Substitutions in a nanobody designed against a CopY family regulator

The target was a CopY family transcriptional regulator from unclassified Theionarchaea, possibly a single domain of it: MITDRLGPLERTIMEVFWEKKQADARDVYFELNRKKKIAYTTINTTLTRLHKKGLLKRKLVKGRGGHRYIYTIAKSKPKYIDHVIGSTIDDLLMRFGTRTISYFSESLNLSEKDVEKLRARLKELSHE

The starting nanobody was: EVQLVESGGGLVQAGGSLRLSCVASGIVLSNGAMAWYRQPPGNERDWVATILNDRTKYADSVKGRFTVSRDNAKNTLYLQMNSLEPEDTATYYCWDRWDKIWGQGTLVTVSS

Modelled complex:
Amino acid sequence: MITDRLGPLERTIMEVFWEKKQADARDVYFELNRKKKIAYTTINTTLTRLHKKGLLKRKLVKGRGGHRYIYTIAKSKPKYIDHVIGSTIDDLLMRFGTRTISYFSESLNLSEKDVEKLRARLKELSHE
Amino acid sequence: EVQLVESGGGLVQAGGSLRLSCVASGIVLSNGAMAWYRQPPGNERDWVATILNDRTKYADSVKGRFTVSRDNAKNTLYLQMNSLEPEDTATYYCWDRWDKIWGQGTLVTVSS
Repeated sequence: MITDRLGPLERTIMEVFWEKKQADARDVYFELNRKKKIAYTTINTTLTRLHKKGLLKRKLVKGRGGHRYIYTIAKSKPKYIDHVIGSTIDDLLMRFGTRTISYFSESLNLSEKDVEKLRARLKELSHE
Repeated sequence: EVQLVESGGGLVQAGGSLRLSCVASGIVLSNGAMAWYRQPPGNERDWVATILNDRTKYADSVKGRFTVSRDNAKNTLYLQMNSLEPEDTATYYCWDRWDKIWGQGTLVTVSS
């Protein structure tokens, strides 16, 4: 049930970007190949996927051998983690509805105010 | 700059079908909850369907006729609308829960 949105290579590449903020495919290739061999084409495919997932922005720039993409982070690591945690809670709410709220209320001794926040969140997901 | 852009609306006869698309422009994490809403002429915006991962929920008025789906690789949300009725006439909006962003809408008109 807990979703891990990044595969192992995707996670490794994102850690490079959360540290460096910006890189092209060659930068990533040389950084990762210091410790293990990964094909350049695999790195390019993975960078494209991370861009489509909204974790990297990219810009086409003129380079010495033609055009290349420069990638920059789109989401900080804390924002990414917040998104994963929030989506996991939303998944529980969609799966189990008010039962999720009851469990959290009893297990964590939630205030009525906190219970109402969870009810509002459920309503946003299913209008129930 | 993040935007959601709906397309695929138009005029269709009752009983017909349409497929709406919502493409994320810029950077949007497409793994969170996304939804379709609709606003009939002169009325408030009504919820239609929500998708999160593989889970879907639908308003009672569209169950069995509408199907929401998502292609995360393309950052695109879809709404397949079958067996359309005049009451389905509305501007359809996509919505991203996490960033709280609305699209500009696409008009669907169902004629008798």

The site lay mainly on target helices. At the outset, the nanobody's CDR1 loop rested near target G54 and H83, CDR2 covered target D90, D91, M94 and R95, and CDR3 reached target D82, H83, R121 and E124. Residues are numbered sequentially along each chain, without an antibody numbering scheme, and every substitution is in the nanobody. All structures and outcomes here were predicted by computation, and none was measured.

The first trial combined T50->R and W98->Y, and the predicted effect was strongly negative. Nanobody T50 had lain against target M94 and L125 and hydrogen-bonded to the L125 backbone, while nanobody W98 had covered target D82 and H83. The variant could not be placed with confidence. Arginine may have been too long or tyrosine too small, but their effects could not be separated. The starting design remained the running best.

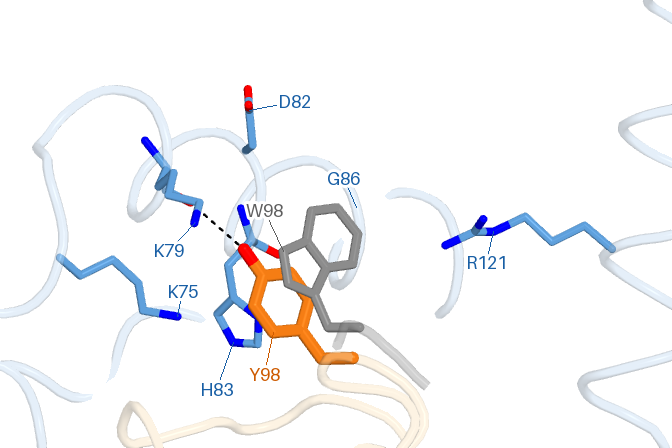
W98->Y near target D82, H83 and G86, with the old side chain in gray, the new one in orange and target residues in blue. Dashes in these pictures mark polar contacts in a single prediction; only those that persist from model to model count as bonds in the text.

R97->I with W98->H had a negative predicted effect. Nanobody R97 had formed salt bridges with target D90 and E124, whereas isoleucine simply leaned on target E124 and L125. Histidine, smaller than tryptophan, kept target H83 but no longer reached D82. CDR1 also lost some packing, and new hydrogen bonds elsewhere apparently did not compensate.

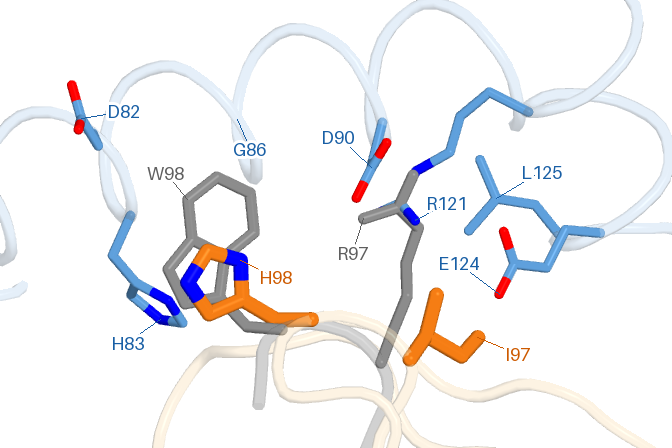
R97->I and W98->H among target D82, H83, D90, E124 and L125.

The next trial made S30->G, N31->D, L52->A and N53->K, with a large negative predicted effect. Of the original residues, only L52 had made substantial contact, against target D90, D91 and M94. Alanine would leave much of that surface uncovered, but with no reliable model of the complex and several changes at once, the cause stayed open.

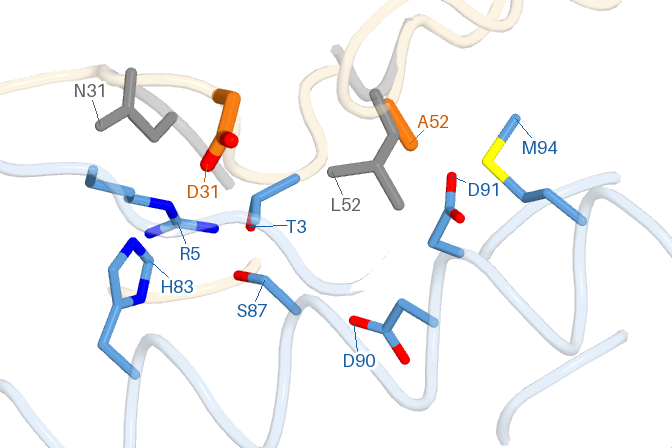
N31->D and L52->A, overlaid on the earlier pose, near target H83, S87, D90 and M94.

For I27->D with L52->I, the predicted effect was also sharply negative, and no dependable binding orientation emerged. Nanobody I27 had nestled against target G54, K57 and A74. Aspartate put a charge on this nonpolar contact, while isoleucine at position 52 moved the side-chain branch closer to the backbone. Either could have spoiled the fit.

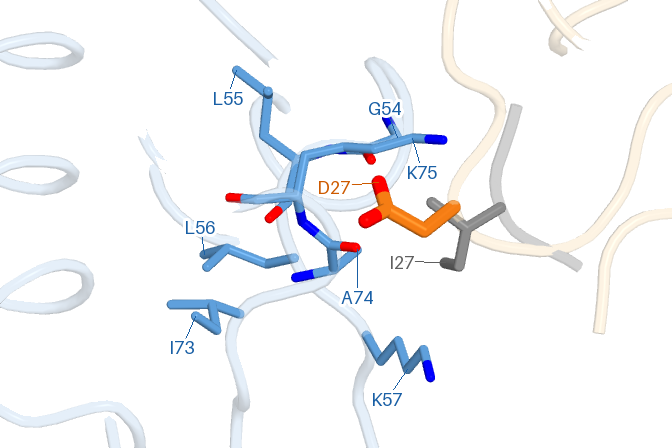
I27->D, overlaid on the earlier pose, beside target G54, K57 and A74.

Together, I27->M, L29->S, T50->V and N53->L gave a negative predicted effect. All the new side chains only grazed the target. The CDR1 packing around target G54 was largely gone, and the hydrogen bond from nanobody position 50 to the target L125 backbone disappeared. Valine resembles threonine in shape but has no hydroxyl, which could account for that part of the loss.

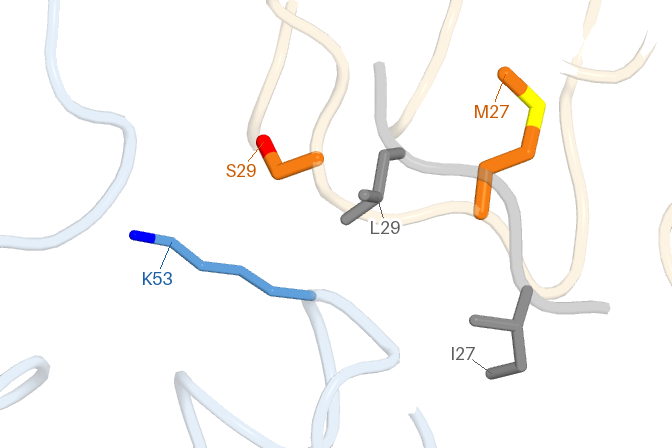
L29->S and I27->M near target K53, with the earlier binder overlaid on the new pose.

I27->Y was tried alone, and its predicted effect was negative. Tyrosine found no lasting contact where isoleucine had packed, and nearby nanobody L29 came away from target L55 and H83. Since aspartate and methionine had also appeared in poorer variants, this spot seemed to suit a compact, branched hydrocarbon.

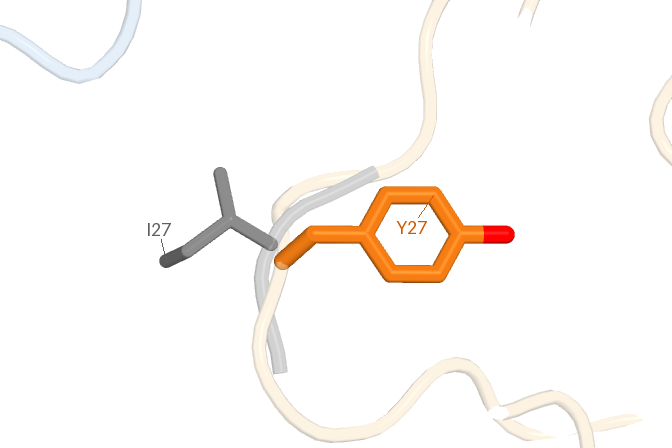
I27->Y, with the earlier binder overlaid on the new pose and no target residue close enough to draw.

The predicted effect of G32->T with R97->K was neutral. Threonine, like glycine before it, only brushed target H83. Lysine preserved the salt bridges to target D90 and E124, along with the unfavorable proximity to positively charged target R121. Similar chemistry plausibly gave a similar result, and the running best was unchanged.

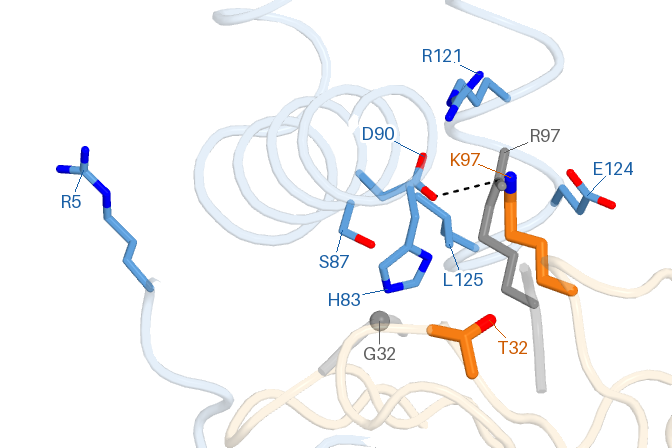
R97->K and G32->T near target H83, D90, R121 and E124.

N31->Y, T50->F, R55->W and W98->R together had a strongly negative predicted effect. No trustworthy complex was obtained. Aromatic rings had replaced both the small, hydrogen-bonding T50 and the R55 that paired with target D91, while the ring covering target H83 was removed. Crowding near target M94 was one possible explanation among several.

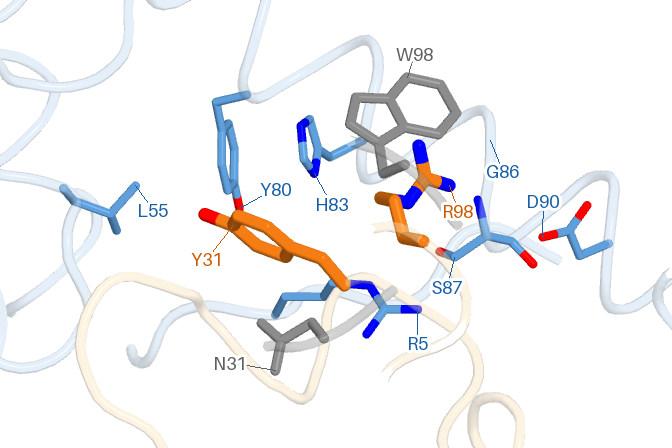
N31->Y and W98->R near target R5, Y80, H83 and D90.

On its own, L29->S had an essentially neutral predicted effect. Leucine had touched target G54, L55, K75 and H83, whereas serine kept only a faint contact with H83. The leucine therefore appeared dispensable despite its packing, and its removal alone was unlikely to explain the earlier decline that included it. The substitution was not kept.

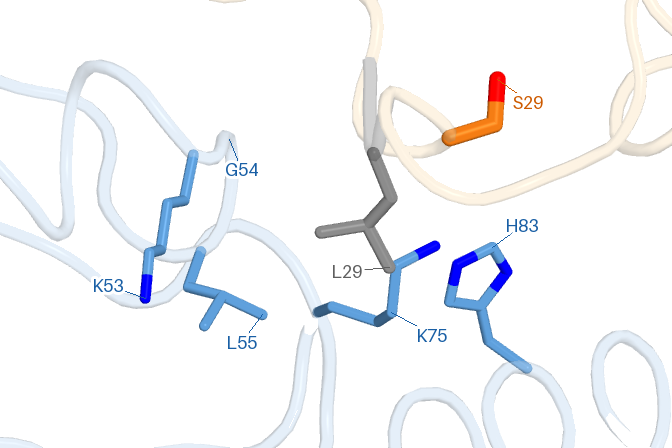
L29->S beside target G54, L55, K75 and H83.

A trial of N53->K, K57->D, R97->Q and W98->N produced a large negative predicted effect. Nanobody K57 had rested on target M94 and S126 and hydrogen-bonded to the M94 backbone, a role poorly suited to a short, acidic aspartate. CDR3 simultaneously gave up the charge of R97 and the ring of W98. The position of the variant was too uncertain to show which loss mattered.

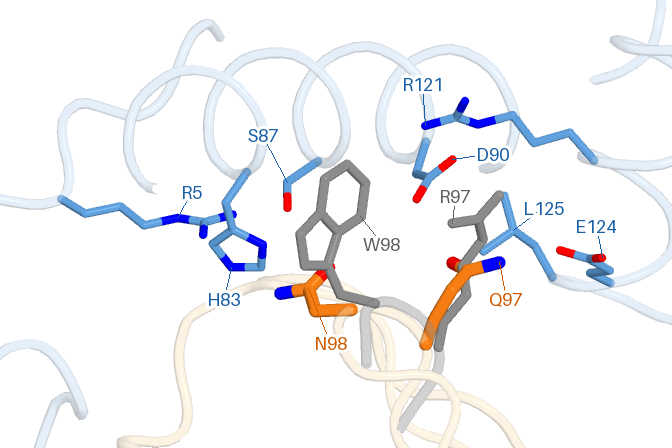
R97->Q and W98->N, overlaid on the earlier pose, near target H83, D90, R121 and E124.

The single substitution R55->V had a positive predicted effect. Arginine had formed a salt bridge with target D91, but it also held its positive charge close to target R95. Valine kept the packing on target M94 and R95 without that repulsion. Meanwhile nanobody N53 gained a hydrogen bond to target D91, and nanobody D54 a salt bridge with target R95. Giving up the original salt bridge seemed to let the neighbors find better partners, and this variant became the running best.

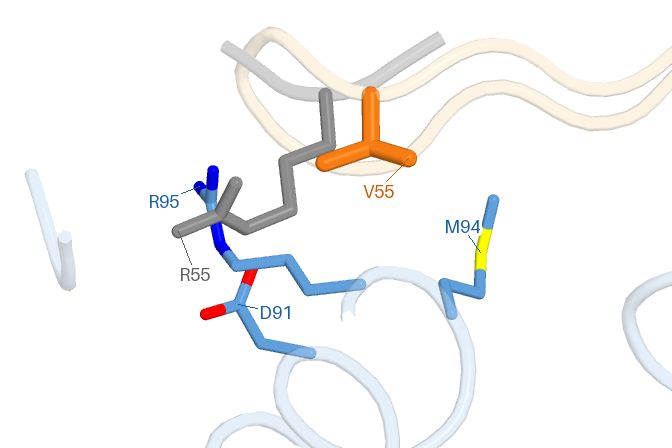
R55->V beside target D91, M94 and R95.

With A33->K, T50->N, D54->Y and V55->Q, the predicted effect was strongly negative, and the model no longer settled on a credible complex. Tyrosine could not supply the salt bridge from nanobody D54 to target R95. The other changes brought longer, polar side chains toward target M94 and L125, whose hydrophobic surfaces probably suited them poorly. No single substitution could be blamed.

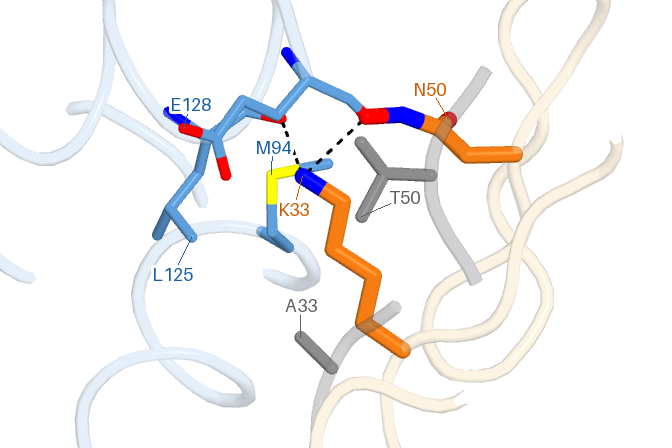
T50->N and A33->K near target M94, L125 and E128.

Next came G26->L, V28->T, N31->F and R97->L, whose joint predicted effect was positive. Nanobody L26 made no stable contact, but T28 hydrogen-bonded to the backbone of target K53. Where asparagine had touched target D4, nanobody F31 packed against target R5, L55 and Y80 and made a backbone hydrogen bond with R5.

Leucine at position 97 surrendered the salt bridges to target D90 and E124, but rested on E124 and L125 and made a backbone hydrogen bond with target R121. Nanobody K100 took over the pairing with target E124, although it too lay near the charge of R121. The credit belonged to the group, and all of it passed into the running best.

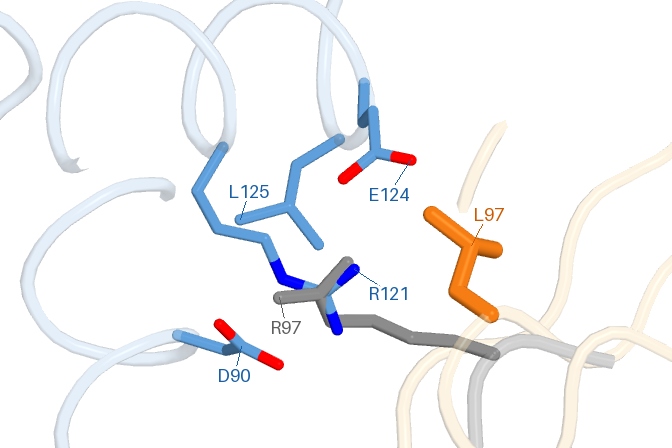
R97->L among target D90, R121, E124 and L125.

The pair G32->Q and L52->H gave a positive predicted effect. Glutamine reached across to hydrogen-bond with target H83, which glycine had only skimmed. Histidine retained leucine's packing on target D90, D91 and M94, extended it to S87 and hydrogen-bonded to the S87 backbone. A polar ring seemed well matched to this partly polar helix face, though neither change was tested alone. Nanobody L26 also now lay against target H51. Both substitutions joined the running best.

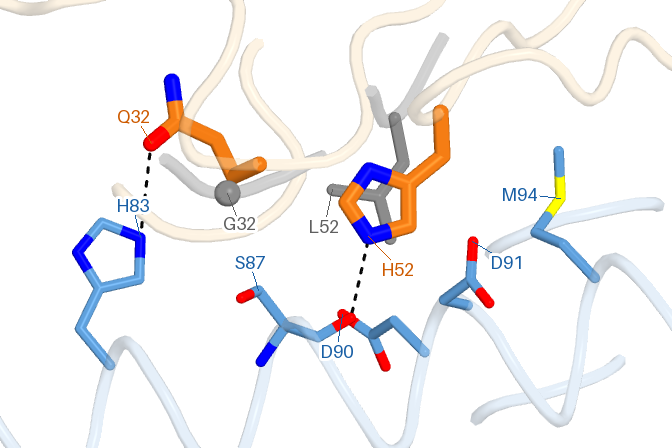
L52->H and G32->Q beside target H83, S87, D90, D91 and M94.

For T50->F alone, the predicted effect was strongly negative, with no reliable placement of the nanobody. Phenylalanine is hydrophobic, like target M94 and L125, but it is far bulkier than threonine and has no hydroxyl to offer the L125 backbone. Arginine, valine and asparagine had also appeared here only in poorer variants, suggesting that both threonine's shape and its hydrogen bond mattered.

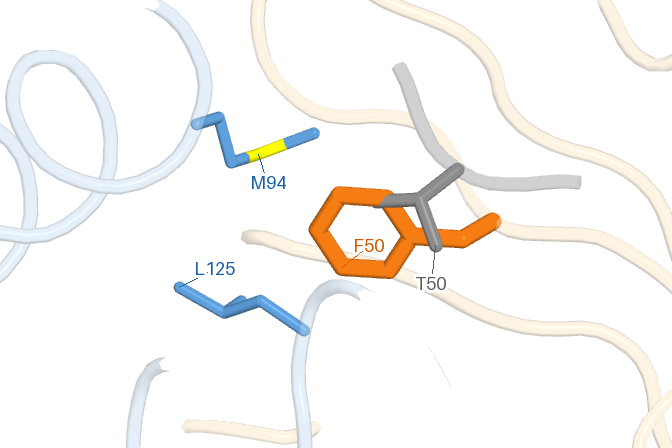
T50->F beside target M94 and L125.

L26->Q had a negative predicted effect. Leucine had packed against target H51, whereas the more polar glutamine made only glancing contacts from H51 to G54. Nanobody F31 also lost its backbone hydrogen bond with target R5, and nanobody H52 its packing on target S87. The leucine may thus have helped to seat the loops beyond its own contact.

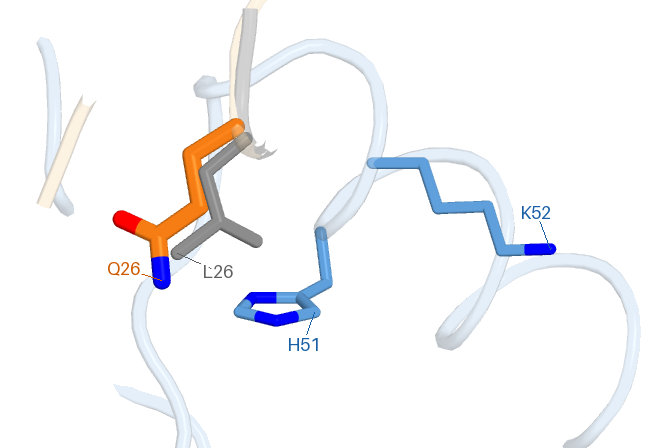
L26->Q near target H51 and K52.

Combining F31->N, V55->L, K57->R and L97->R led to a large negative predicted effect. Nanobody L55 and R57 reproduced their predecessors' contacts, including a salt bridge from position 57 to target E128. Asparagine at position 31 still touched target R5, but its backbone hydrogen bond moved to target S87. Arginine at position 97 regained the salt bridges to target D90 and E124, lost the backbone bond with R121 and again lay near that residue's charge. These shifts did not readily explain so large a decline.

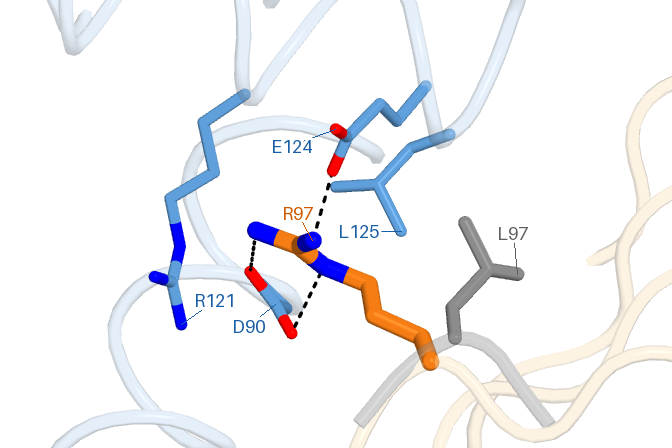
L97->R among target D90, R121, E124 and L125.

The best design overall carried G26->L, V28->T, N31->F, G32->Q, L52->H, R55->V and R97->L. It was predicted to be far better than the start, with a confidently modelled interface. Its sequence was: EVQLVESGGGLVQAGGSLRLSCVASLITLSFQAMAWYRQPPGNERDWVATIHNDVTKYADSVKGRFTVSRDNAKNTLYLQMNSLEPEDTATYYCWDLWDKIWGQGTLVTVSS

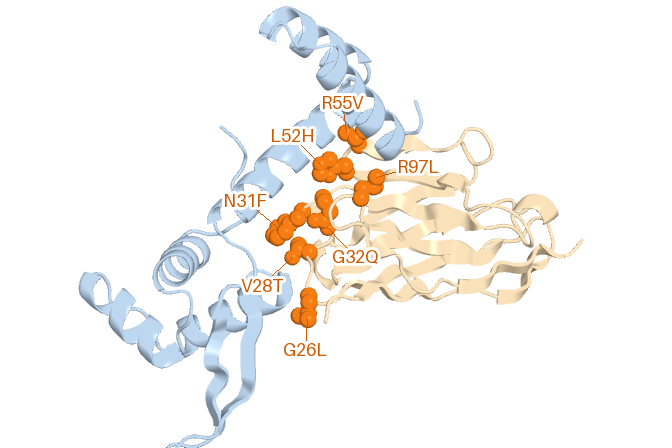
The whole final complex, with the target in pale blue, the nanobody in pale orange and side chains that differ from the start as orange spheres.

The predictions favored a binder centered on target M94 and L125, with a small, hydrogen-bonding threonine at nanobody position 50. Beside it they favored an uncharged valine at 55 against target M94 and R95, with nanobody N53 and D54 meeting target D91 and R95. In CDR1, compact hydrophobic side chains were preferred at 26 and 27. Nanobody F31 on target R5, Q32 on target H83, H52 along the target helix from S87 to M94, and L97 on target E124 and L125 completed the favored set, though each arrived alongside other changes. Tryptophan at 98 appeared worth keeping over target D82 and H83, since every variant lacking it declined, although it was never replaced alone.

The predictions argued against bulky rings at nanobody positions 27 and 50, a polar replacement at 26, and a positive charge at 55 beside target R95. On this mixed acidic and basic surface, they tended to favor close packing and hydrogen bonds over a salt bridge that also brought like charges together.